# A nanobody against a Desulfovibrio tetratricopeptide repeat protein

The starting design is a 113-residue nanobody (VHH) that lies across a helical surface of its target, a tetratricopeptide repeat protein from Desulfovibrio, possibly one domain of it. All structures and binding effects described here are inferred by computation, and none has been observed in an experiment.

Target sequence: MSEPRTPCPGRCRTLRLVGSLCRGGMRLFDNDESVLAERMQRQALVLVAELGGMPVLEAKIRNNLGVILTCSGRLDEAEAELGRALELIRARIGDGNRVHQIVRMNLRTTLNRQLDRQMGPILAAAV

Starting design: QVQLQESGGGLVQPGGSLRLSCAASGTTLGSNRLGWYRQAPGKERELVASILPSGITIYAESVEGRFTISRDNVKNTLYLQMNSLKPEDTAMYYCRDRSSGSWGQGTQVTVSS

A model of the two together, with the target as the first chain:
Amino acid sequence: MSEPRTPCPGRCRTLRLVGSLCRGGMRLFDNDESVLAERMQRQALVLVAELGGMPVLEAKIRNNLGVILTCSGRLDEAEAELGRALELIRARIGDGNRVHQIVRMNLRTTLNRQLDRQMGPILAAAV
Amino acid sequence: QVQLQESGGGLVQPGGSLRLSCAASGTTLGSNRLGWYRQAPGKERELVASILPSGITIYAESVEGRFTISRDNVKNTLYLQMNSLKPEDTAMYYCRDRSSGSWGQGTQVTVSS
């Protein structure tokens, strides 16, 4: 009478919850529920920290958070999250991979929007 | 009062190189968010390169692999090394300290044969 082996229930349940928060949060973001989407990504970060740190997973969550923040106009916060994601990716798997390229592209977008915001309000106020 | 002064612009042939400098006063550049921008005649100002406090660098697609942003905290100076210059790089180049919002006055780069 042997039971099928199961993964360690606590750690595996926590990893499943991280995945659910990440995917569910980005689905909410796609449906304009940015406040809840952000909350779910931030909760995922807390859980990853409790697992003892998982740098590449953390970087992917911070990238998601950066995208949400950029689209919400919180561009300085977005820059901080995307910058941290790039540091984690570079440190763990280098900069010659698609994950690093995607996060770098997202950060470039954030930086461009920061510039447009500063130039845009000046132009809009010219009457 | 934060003041930024660009230098190192000029006329250069296609394929040539220039190094721009941005000397800062009234602030210490070490942990500031810094960048180089450019504005060609009749166009909007655009990001060329940025350096974050962590040392992470970001470049516009059009200059990736050709330009290098760096800073020297001892000299309190931001640099832009521009290699393999093309006529489309012709523009007024500005440095900016994004932490203070200050802009330099600009230095002209003209790439022409």
């Amino acid at each position: 009478m042997s039971e099928p082996r199961t993964p360690c229930p606590g750690r595996c349940r926590t990893l499943r919850l991280v995945g659910s928060l990440c995917r569910g949060g980005m689905r909410l973001f796609d449906n304009d529920e940015s406040v809840l989407a952000e909350r779910m990504q931030r909760q995922a970060l807390v859980l990853v920290a409790e697992l003892g740190g998982m740098p590449v997973l953390e970087a992917k969550i911070r990238n998601n958070l950066g995208v949400i923040l950029t689209c919400s106009g919180r561009l300085d916060e977005a820059e901080a999250e995307l910058g941290r994601a790039l540091e984690l990716i570079r440190a763990r798997i280098g900069d010659g991979n698609r994950v690093h390229q995607i996060v770098r592209m997202n950060l470039r977008t954030t930086l461009n929007r920061q510039l447009d915001r500063q130039m845009g309000p000046i132009l809009a106020a010219a009457v | 009062q934060v003041q930024l002064q660009e230098s190192g612009g000029g006329l250069v042939q296609p394929g040539g190189s220039l190094r721009l400098s941005c000397a800062a006063s009234g602030t210490t550049l070490g942990s500031n968010r810094l960048g180089w921008y450019r504005q060609a005649p009749g166009k909007e100002r655009e990001l060329v390169a940025s350096i974050l406090p962590s040392g992470i660098t970001i470049y516009a697609e059009s200059v990736e692999g050709r330009f290098t942003i760096s800073r020297d905290n001892v000299k309190n100076t931001l640099y832009l090394q521009m290699n393999s210059l093309k006529p489309e790089d012709t523009a007024m180049y500005y440095c900016r300290d994004r932490s203070s919002g200050s802009w330099g006055q600009g230095t002209q780069v003209t790439v022409s044969s």

Residues are numbered sequentially along each chain, not by an antibody scheme. In the starting model, binder R33 in CDR1 forms salt bridges with target D76 and E79, while binder R98 in CDR3 pairs with E79 and hydrogen-bonds to target Q114. In CDR2, L52 rests on target E79, S54 and I56 meet target E87, and I58 sits among target R104, L107, R108 and L111. Framework residues Y37, L47 and W103 cover the target's L111 and L115, and framework E61 and E64 pair with its R108.

Each trial edits the binder and is compared with the incumbent, the best design up to that point.

## CDR1 and CDR3 at the acidic patch

Trial 1, R33D/L52I, brings a large predicted loss. No reliable pose emerges, so the explanation rests on the old contacts. Aspartate puts a negative charge where R33 paired with the target's D76 and E79, and repulsion is a likely cause. The change in branching at binder position 52, also beside E79, may contribute.

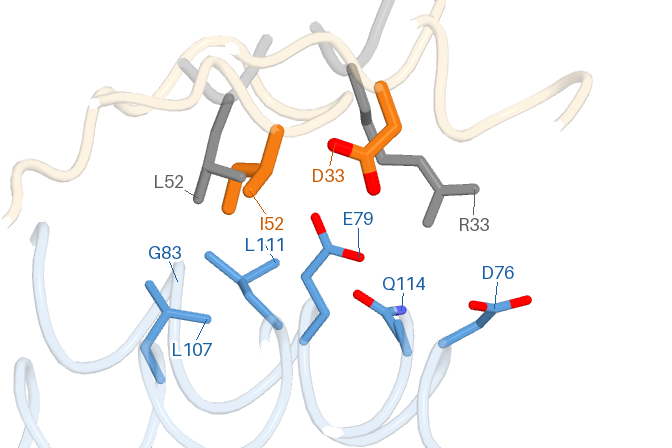
R33D and L52I near target D76, E79 and L107, with old side chains in gray, new ones in orange and target residues in blue. Dashes in these pictures mark polar contacts in a single prediction; the text counts only contacts that most of the models share.

In trial 2, G30N/L34V/R98M/G101L scores far below the incumbent, and the model cannot place the binder with confidence. Of the edited residues, only R98 had steady target contacts, and methionine lacks the charge for its salt bridge to E79. The other edits could also disturb the loops, since replacing glycine restricts the backbone.

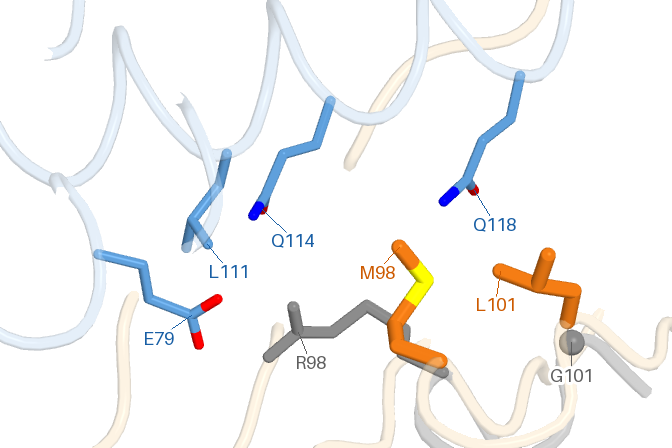
R98M and G101L with target E79, L111, Q114 and Q118.

R33Y/Y59F, in trial 3, is predicted to destabilize the complex severely. The binding mode is uncertain. Tyrosine cannot replace the salt bridges from R33 to the target's acidic pair. Binder Y59 reached target R108 through a backbone hydrogen bond, which should not need the ring hydroxyl, so position 33 is the likelier source of the loss.

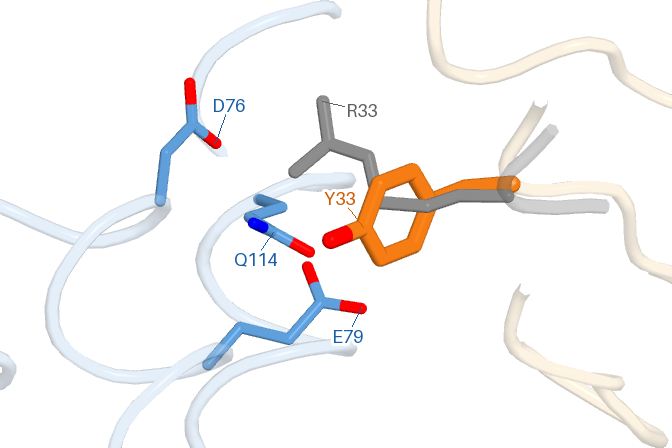
R33Y with target D76, E79 and Q114.

Trial 4 makes R33K/R98H, and predicted affinity is essentially unchanged. K33 keeps the salt bridge to target E79, gives up the one to D76 and gains a hydrogen bond to Q114. H98 has no lasting contact, so the lysine appears to cover the partners that R98 leaves behind. This suggests some freedom in how positive charge reaches the patch. The starting design remains the incumbent.

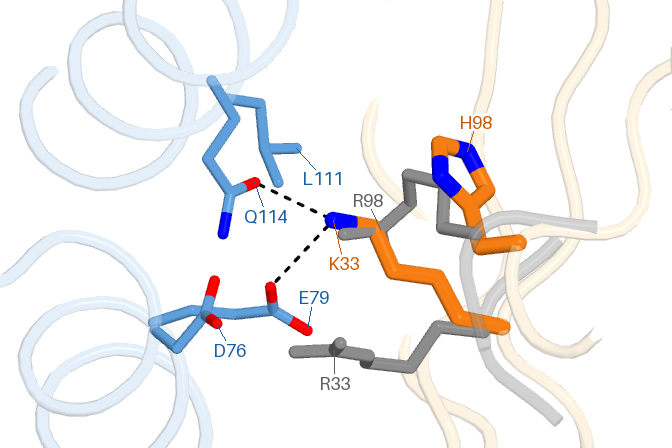
R33K and R98H with target D76, E79 and Q114.

## CDR2 along the helices

Trial 5, R33Y/S50E/L52I/S54F, underperforms in silico. Y33 only grazes target E79, the salt bridges from that position are gone, and binder R98 loses its hydrogen bond to Q114. E50 finds no partner, while I52 shifts from target E79 to L107. F54 lies against target E87 without the serine's hydrogen bond, although its backbone bonds to R90. These new contacts may partly offset the missing charge, as the loss is milder than with R33Y in trial 3.

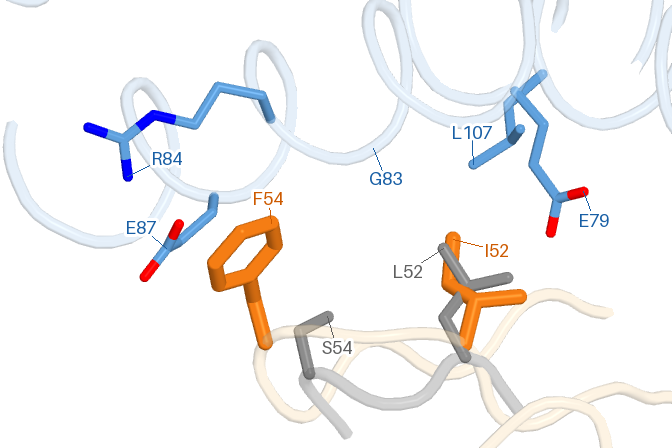
S54F and L52I with target E79, E87 and L107.

With S50D/I58P in trial 6, predicted affinity is much lower and no dependable pose is found. Proline removes the side chain that lay among target R104, L107, R108 and L111, and it may distort the CDR2 strand. Aspartate also brings a charge near the target's nonpolar L111, which S50 only brushed. Either edit could be responsible.

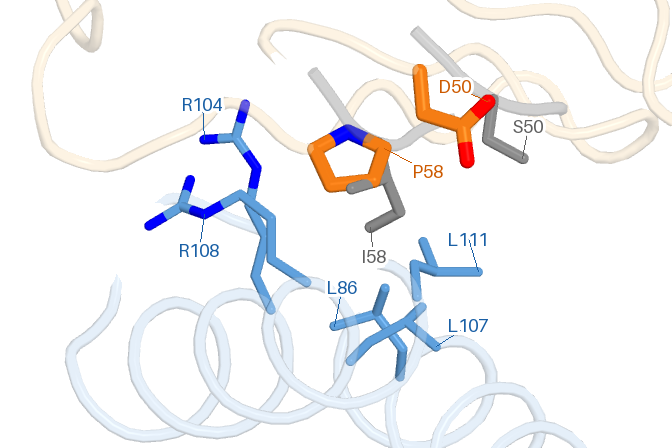
I58P and S50D with target R104, L107, R108 and L111.

Trial 7 combines S54N/Y59F for a predicted gain. In place of the serine's contacts with target E87, N54 hydrogen-bonds to the backbone of G83. Glycine leaves the helix backbone exposed, which plausibly suits a small amide. F59 keeps the backbone bond to target R108, and binder T57 gains one to R104. Neither edit is tested alone, and both carry forward in the new incumbent.

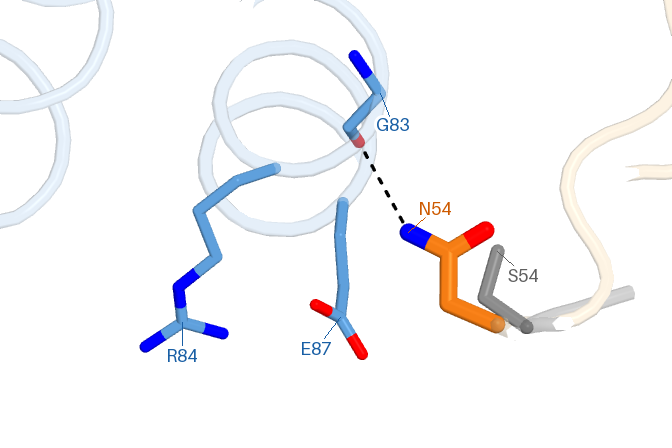
S54N with target G83, R84 and E87.

In trial 8, I56V/I58F falls far below this incumbent in silico, with no trustworthy placement. Valine shortens the side chain that touched target L86, while phenylalanine puts a rigid ring between R104, L107, R108 and L111. Both keep the nonpolar character of the site, and the old contacts do not explain so large a drop.

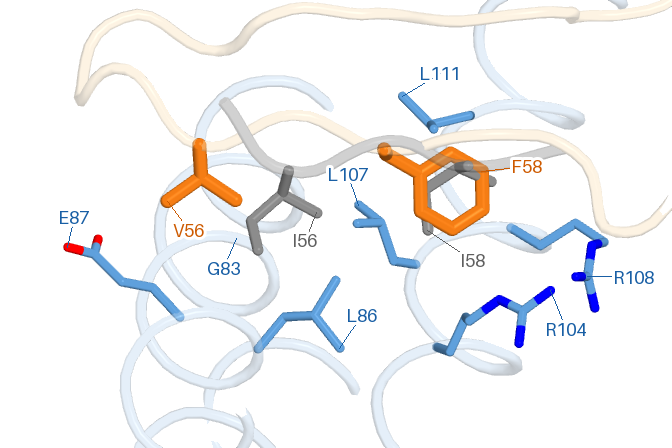
I56V and I58F with target L86, E87, L107 and L111.

Trial 9, I58F/G101N, is also a large predicted loss. The pose is again unresolved. Binder G101 in CDR3 had no steady target contact to lose. The edit shared with trial 8 is I58F, which suggests that the ring is hard to accommodate in this incumbent.

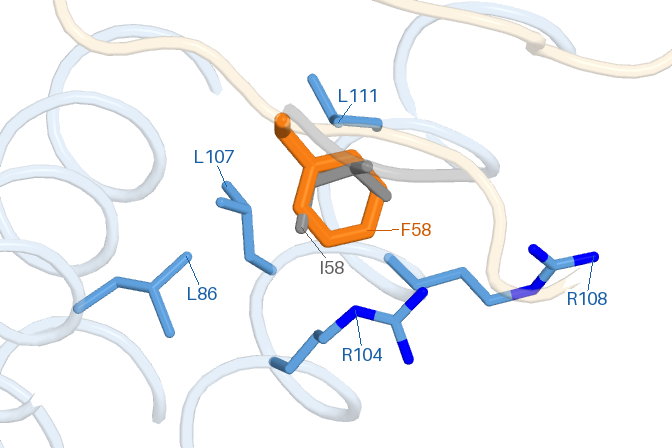
I58F with target L86, R104, L107, R108 and L111.

## The CDR2 turn and CDR3

P53G/I56V/R98K/G101N, in trial 10, is predicted to stabilize the complex. G53 lightly touches target E79 and may let the CDR2 turn relax, and V56 contacts E87 as well as L86. K98 preserves the arginine's bonds to target E79 and Q114, while N101 adds a hydrogen bond to Q118.

Nearby contacts shift too. Binder L52 reaches target L111 as I58 loses it, and L47 gains a backbone bond to target N112. Binder T57 and E64 lose their bonds to target R104, and binder E44 comes close to the like-charged target D116. The gain belongs to the edits as a set, and all four enter the incumbent.

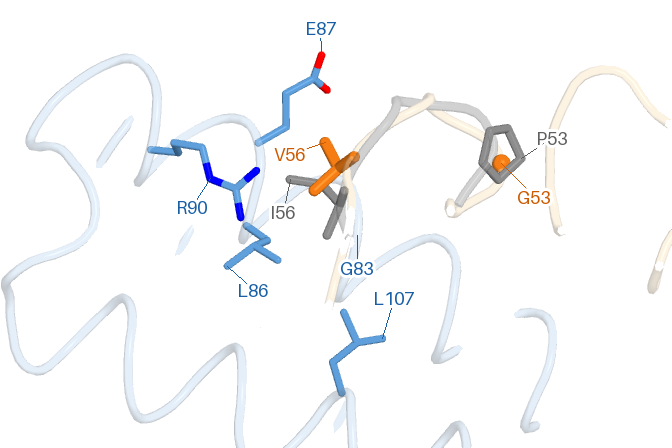
P53G and I56V with target G83, L86, E87 and R90.

Trial 11 makes R33Y/N54L, which scores far below the incumbent. The model settles on no clear pose. Tyrosine again removes the charge facing target D76 and E79. Leucine cannot make the side-chain hydrogen bonds that N54 forms in the incumbent, to both the G83 backbone and E87, so two polar anchors are probably lost together.

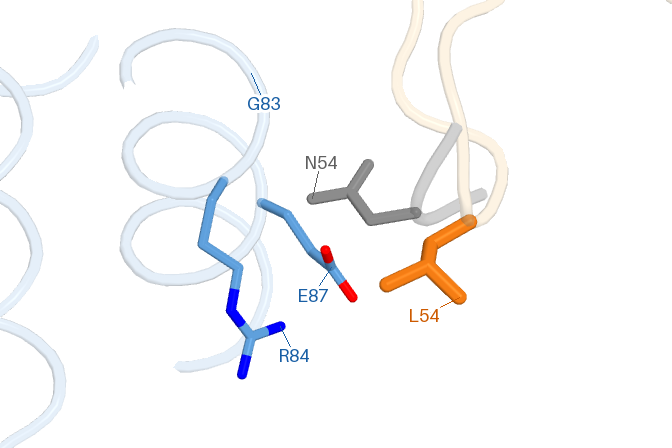
N54L with target G83, R84 and E87.

In trial 12, I58F/S99N outperforms the incumbent in silico, and both edits are kept. F58 retains target R104, L107 and R108 and reaches L111, which I58 no longer touched. N99, like the serine before it, has no steady target contact. The backbone bond from binder F59 moves from target R108 to R104, and binder W103 gains contact with Q118. Binder L47 loses its bond to N112, and E64 its salt bridge to R108.

The same phenylalanine accompanied large predicted losses in trials 8 and 9. One reading is that the trial 10 edits reposition CDR2 and leave room for a ring, although an indirect effect of N99 cannot be excluded.

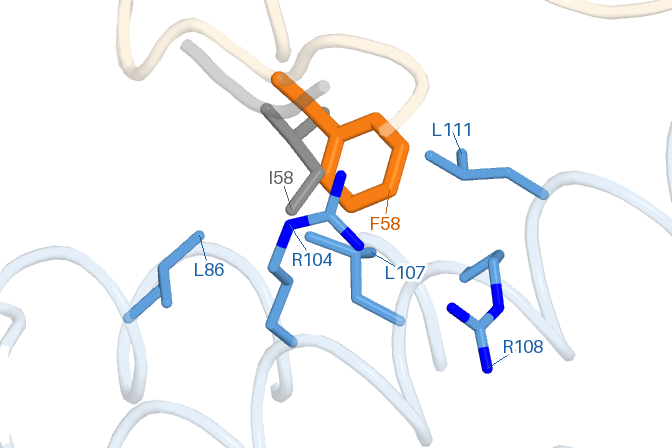
I58F with target R104, L107, R108 and L111.

Trial 13, N54R/V56Y/T57D/R96L, gives much lower predicted affinity. R54 loses the asparagine's hydrogen bonds and sits near target R84, a like charge. Y56 gives up target L86 and E87 for a glancing contact with R90, and D57 loses the backbone bond that T57 made to that arginine. In CDR3, L96 hardly reaches target Q118, where R96 rested. Binder R33 also ends up near target R117. Repulsion and poorer fit probably both count.

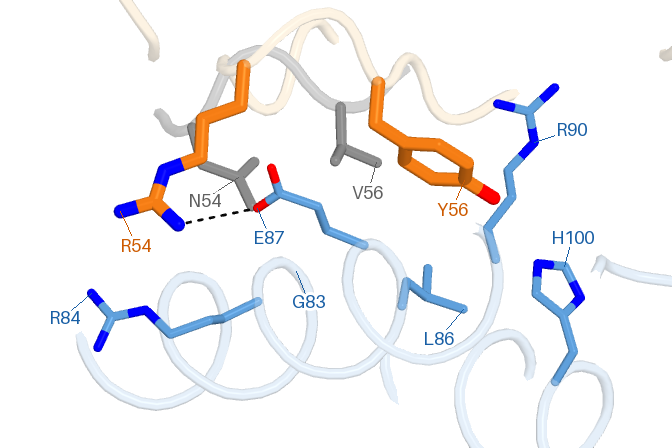
N54R and V56Y with target R84, L86, E87 and R90.

## The L107/L111 surface and its polar neighbors

Trial 14 restores two starting residues with F58I/K98R, and the result is a predicted loss. R98 makes the same bonds to target E79 and Q114 as K98, whereas I58 falls short of L111. Binder F59 and E64 regain their bonds to target R108, with F59 leaving R104. The contacts point to position 58, supporting a ring there in this background, though the edits are not separated.

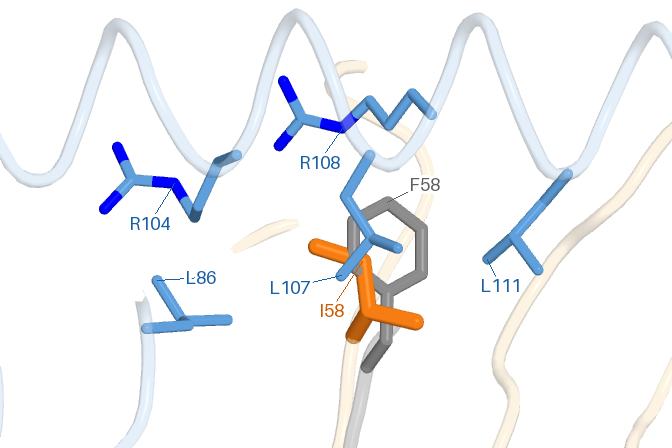
F58I with target R104, L107, R108 and L111.

G53L/F58N/R96W/K98D, in trial 15, is predicted to destabilize the complex greatly. Its placement is unreliable. Asparagine puts a small polar group against the target's L107 and L111, and aspartate reverses the charge that paired with E79. Leucine adds bulk to the CDR2 turn, as tryptophan does beside target Q118. Any of these could hurt.

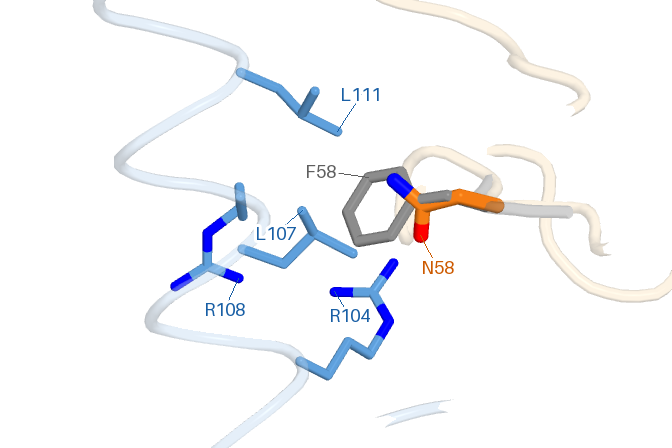
F58N with target R104, L107, R108 and L111, the variant superimposed on the earlier design's pose.

In trial 16, R33Q/F59L underperforms by a wide margin in silico. Neutral Q33 only skims target E79 and Q114, with no salt bridges, while L59 preserves the backbone bond to R104. Binder N54 also loses its bond to target E87, and W103 its contact with Q118. The missing charge is the most direct explanation, and it agrees with the aspartate and tyrosine variants at position 33.

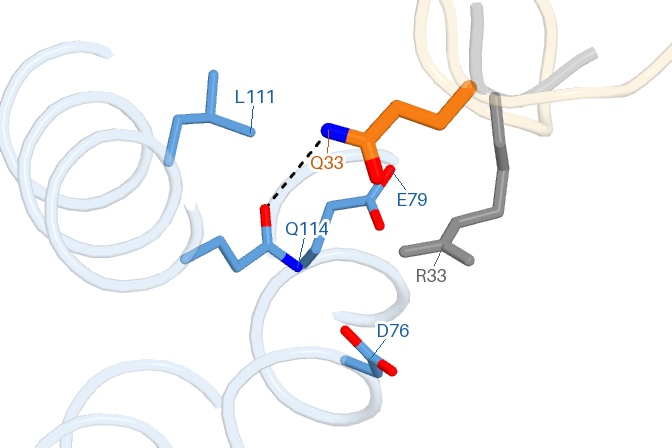
R33Q with target D76, E79 and Q114.

Trial 17, T57Y/F58Y, scores far below the incumbent. The binder is modelled in a different pose, where Y57 lies against target M26, F29 and V67, and Y58 contacts M26 and hydrogen-bonds to R27. The extra bulk at 57 or the hydroxyl at 58 may fit the original site poorly. The new contacts belong to another surface and do not settle which.

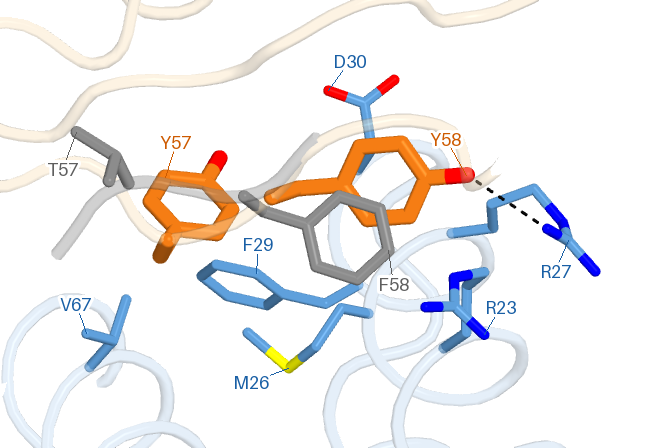
T57Y and F58Y with target M26, R27, F29 and V67, the old binder superimposed on the new pose.

## The interface as a whole

The best design is the one from trial 12, which carries P53G/S54N/I56V/I58F/Y59F/R98K/S99N/G101N relative to the start. Its predicted affinity is far higher than the starting design's, and its interface is modelled with confidence.

Final design: QVQLQESGGGLVQPGGSLRLSCAASGTTLGSNRLGWYRQAPGKERELVASILGNGVTFFAESVEGRFTISRDNVKNTLYLQMNSLKPEDTAMYYCRDKNSNSWGQGTQVTVSS

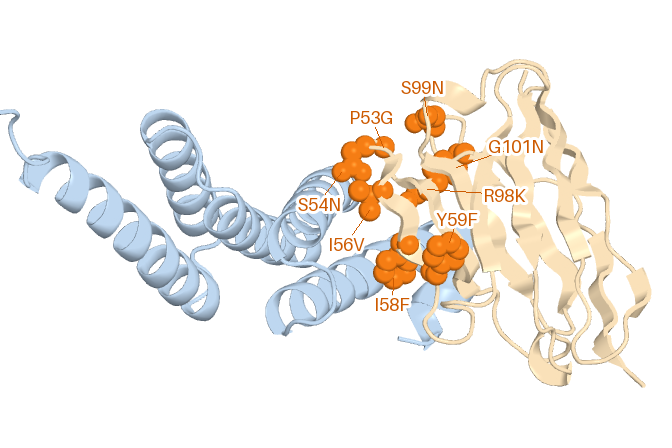
The final complex, with the target in pale blue, the binder in pale orange and side chains that differ from the start as orange spheres.

The predictions favor positive charge facing target D76 and E79, supplied by binder R33 and a lysine or arginine at 98. Lysine at 33 is tolerated in the one pairing tried, but every variant with a neutral or acidic residue there scores lower.

Along CDR2, they favor a small hydrogen-bonding residue at 54 for target G83 and E87, and a compact nonpolar one at 56 for L86. Position 58 suits a hydrophobic side chain over target L107 and L111, with phenylalanine favored only alongside the later CDR2 and CDR3 edits. Binder L47, L52, Y37 and W103 complete the cover of the target's leucines, and N101 offers a hydrogen bond to Q118.

The predictions argue against acids facing E79, positive charge beside target R84, tyrosine at 56 or 57, and proline or polar residues at 58. Because every trial combines edits, these preferences are best treated as dependent on their neighbors.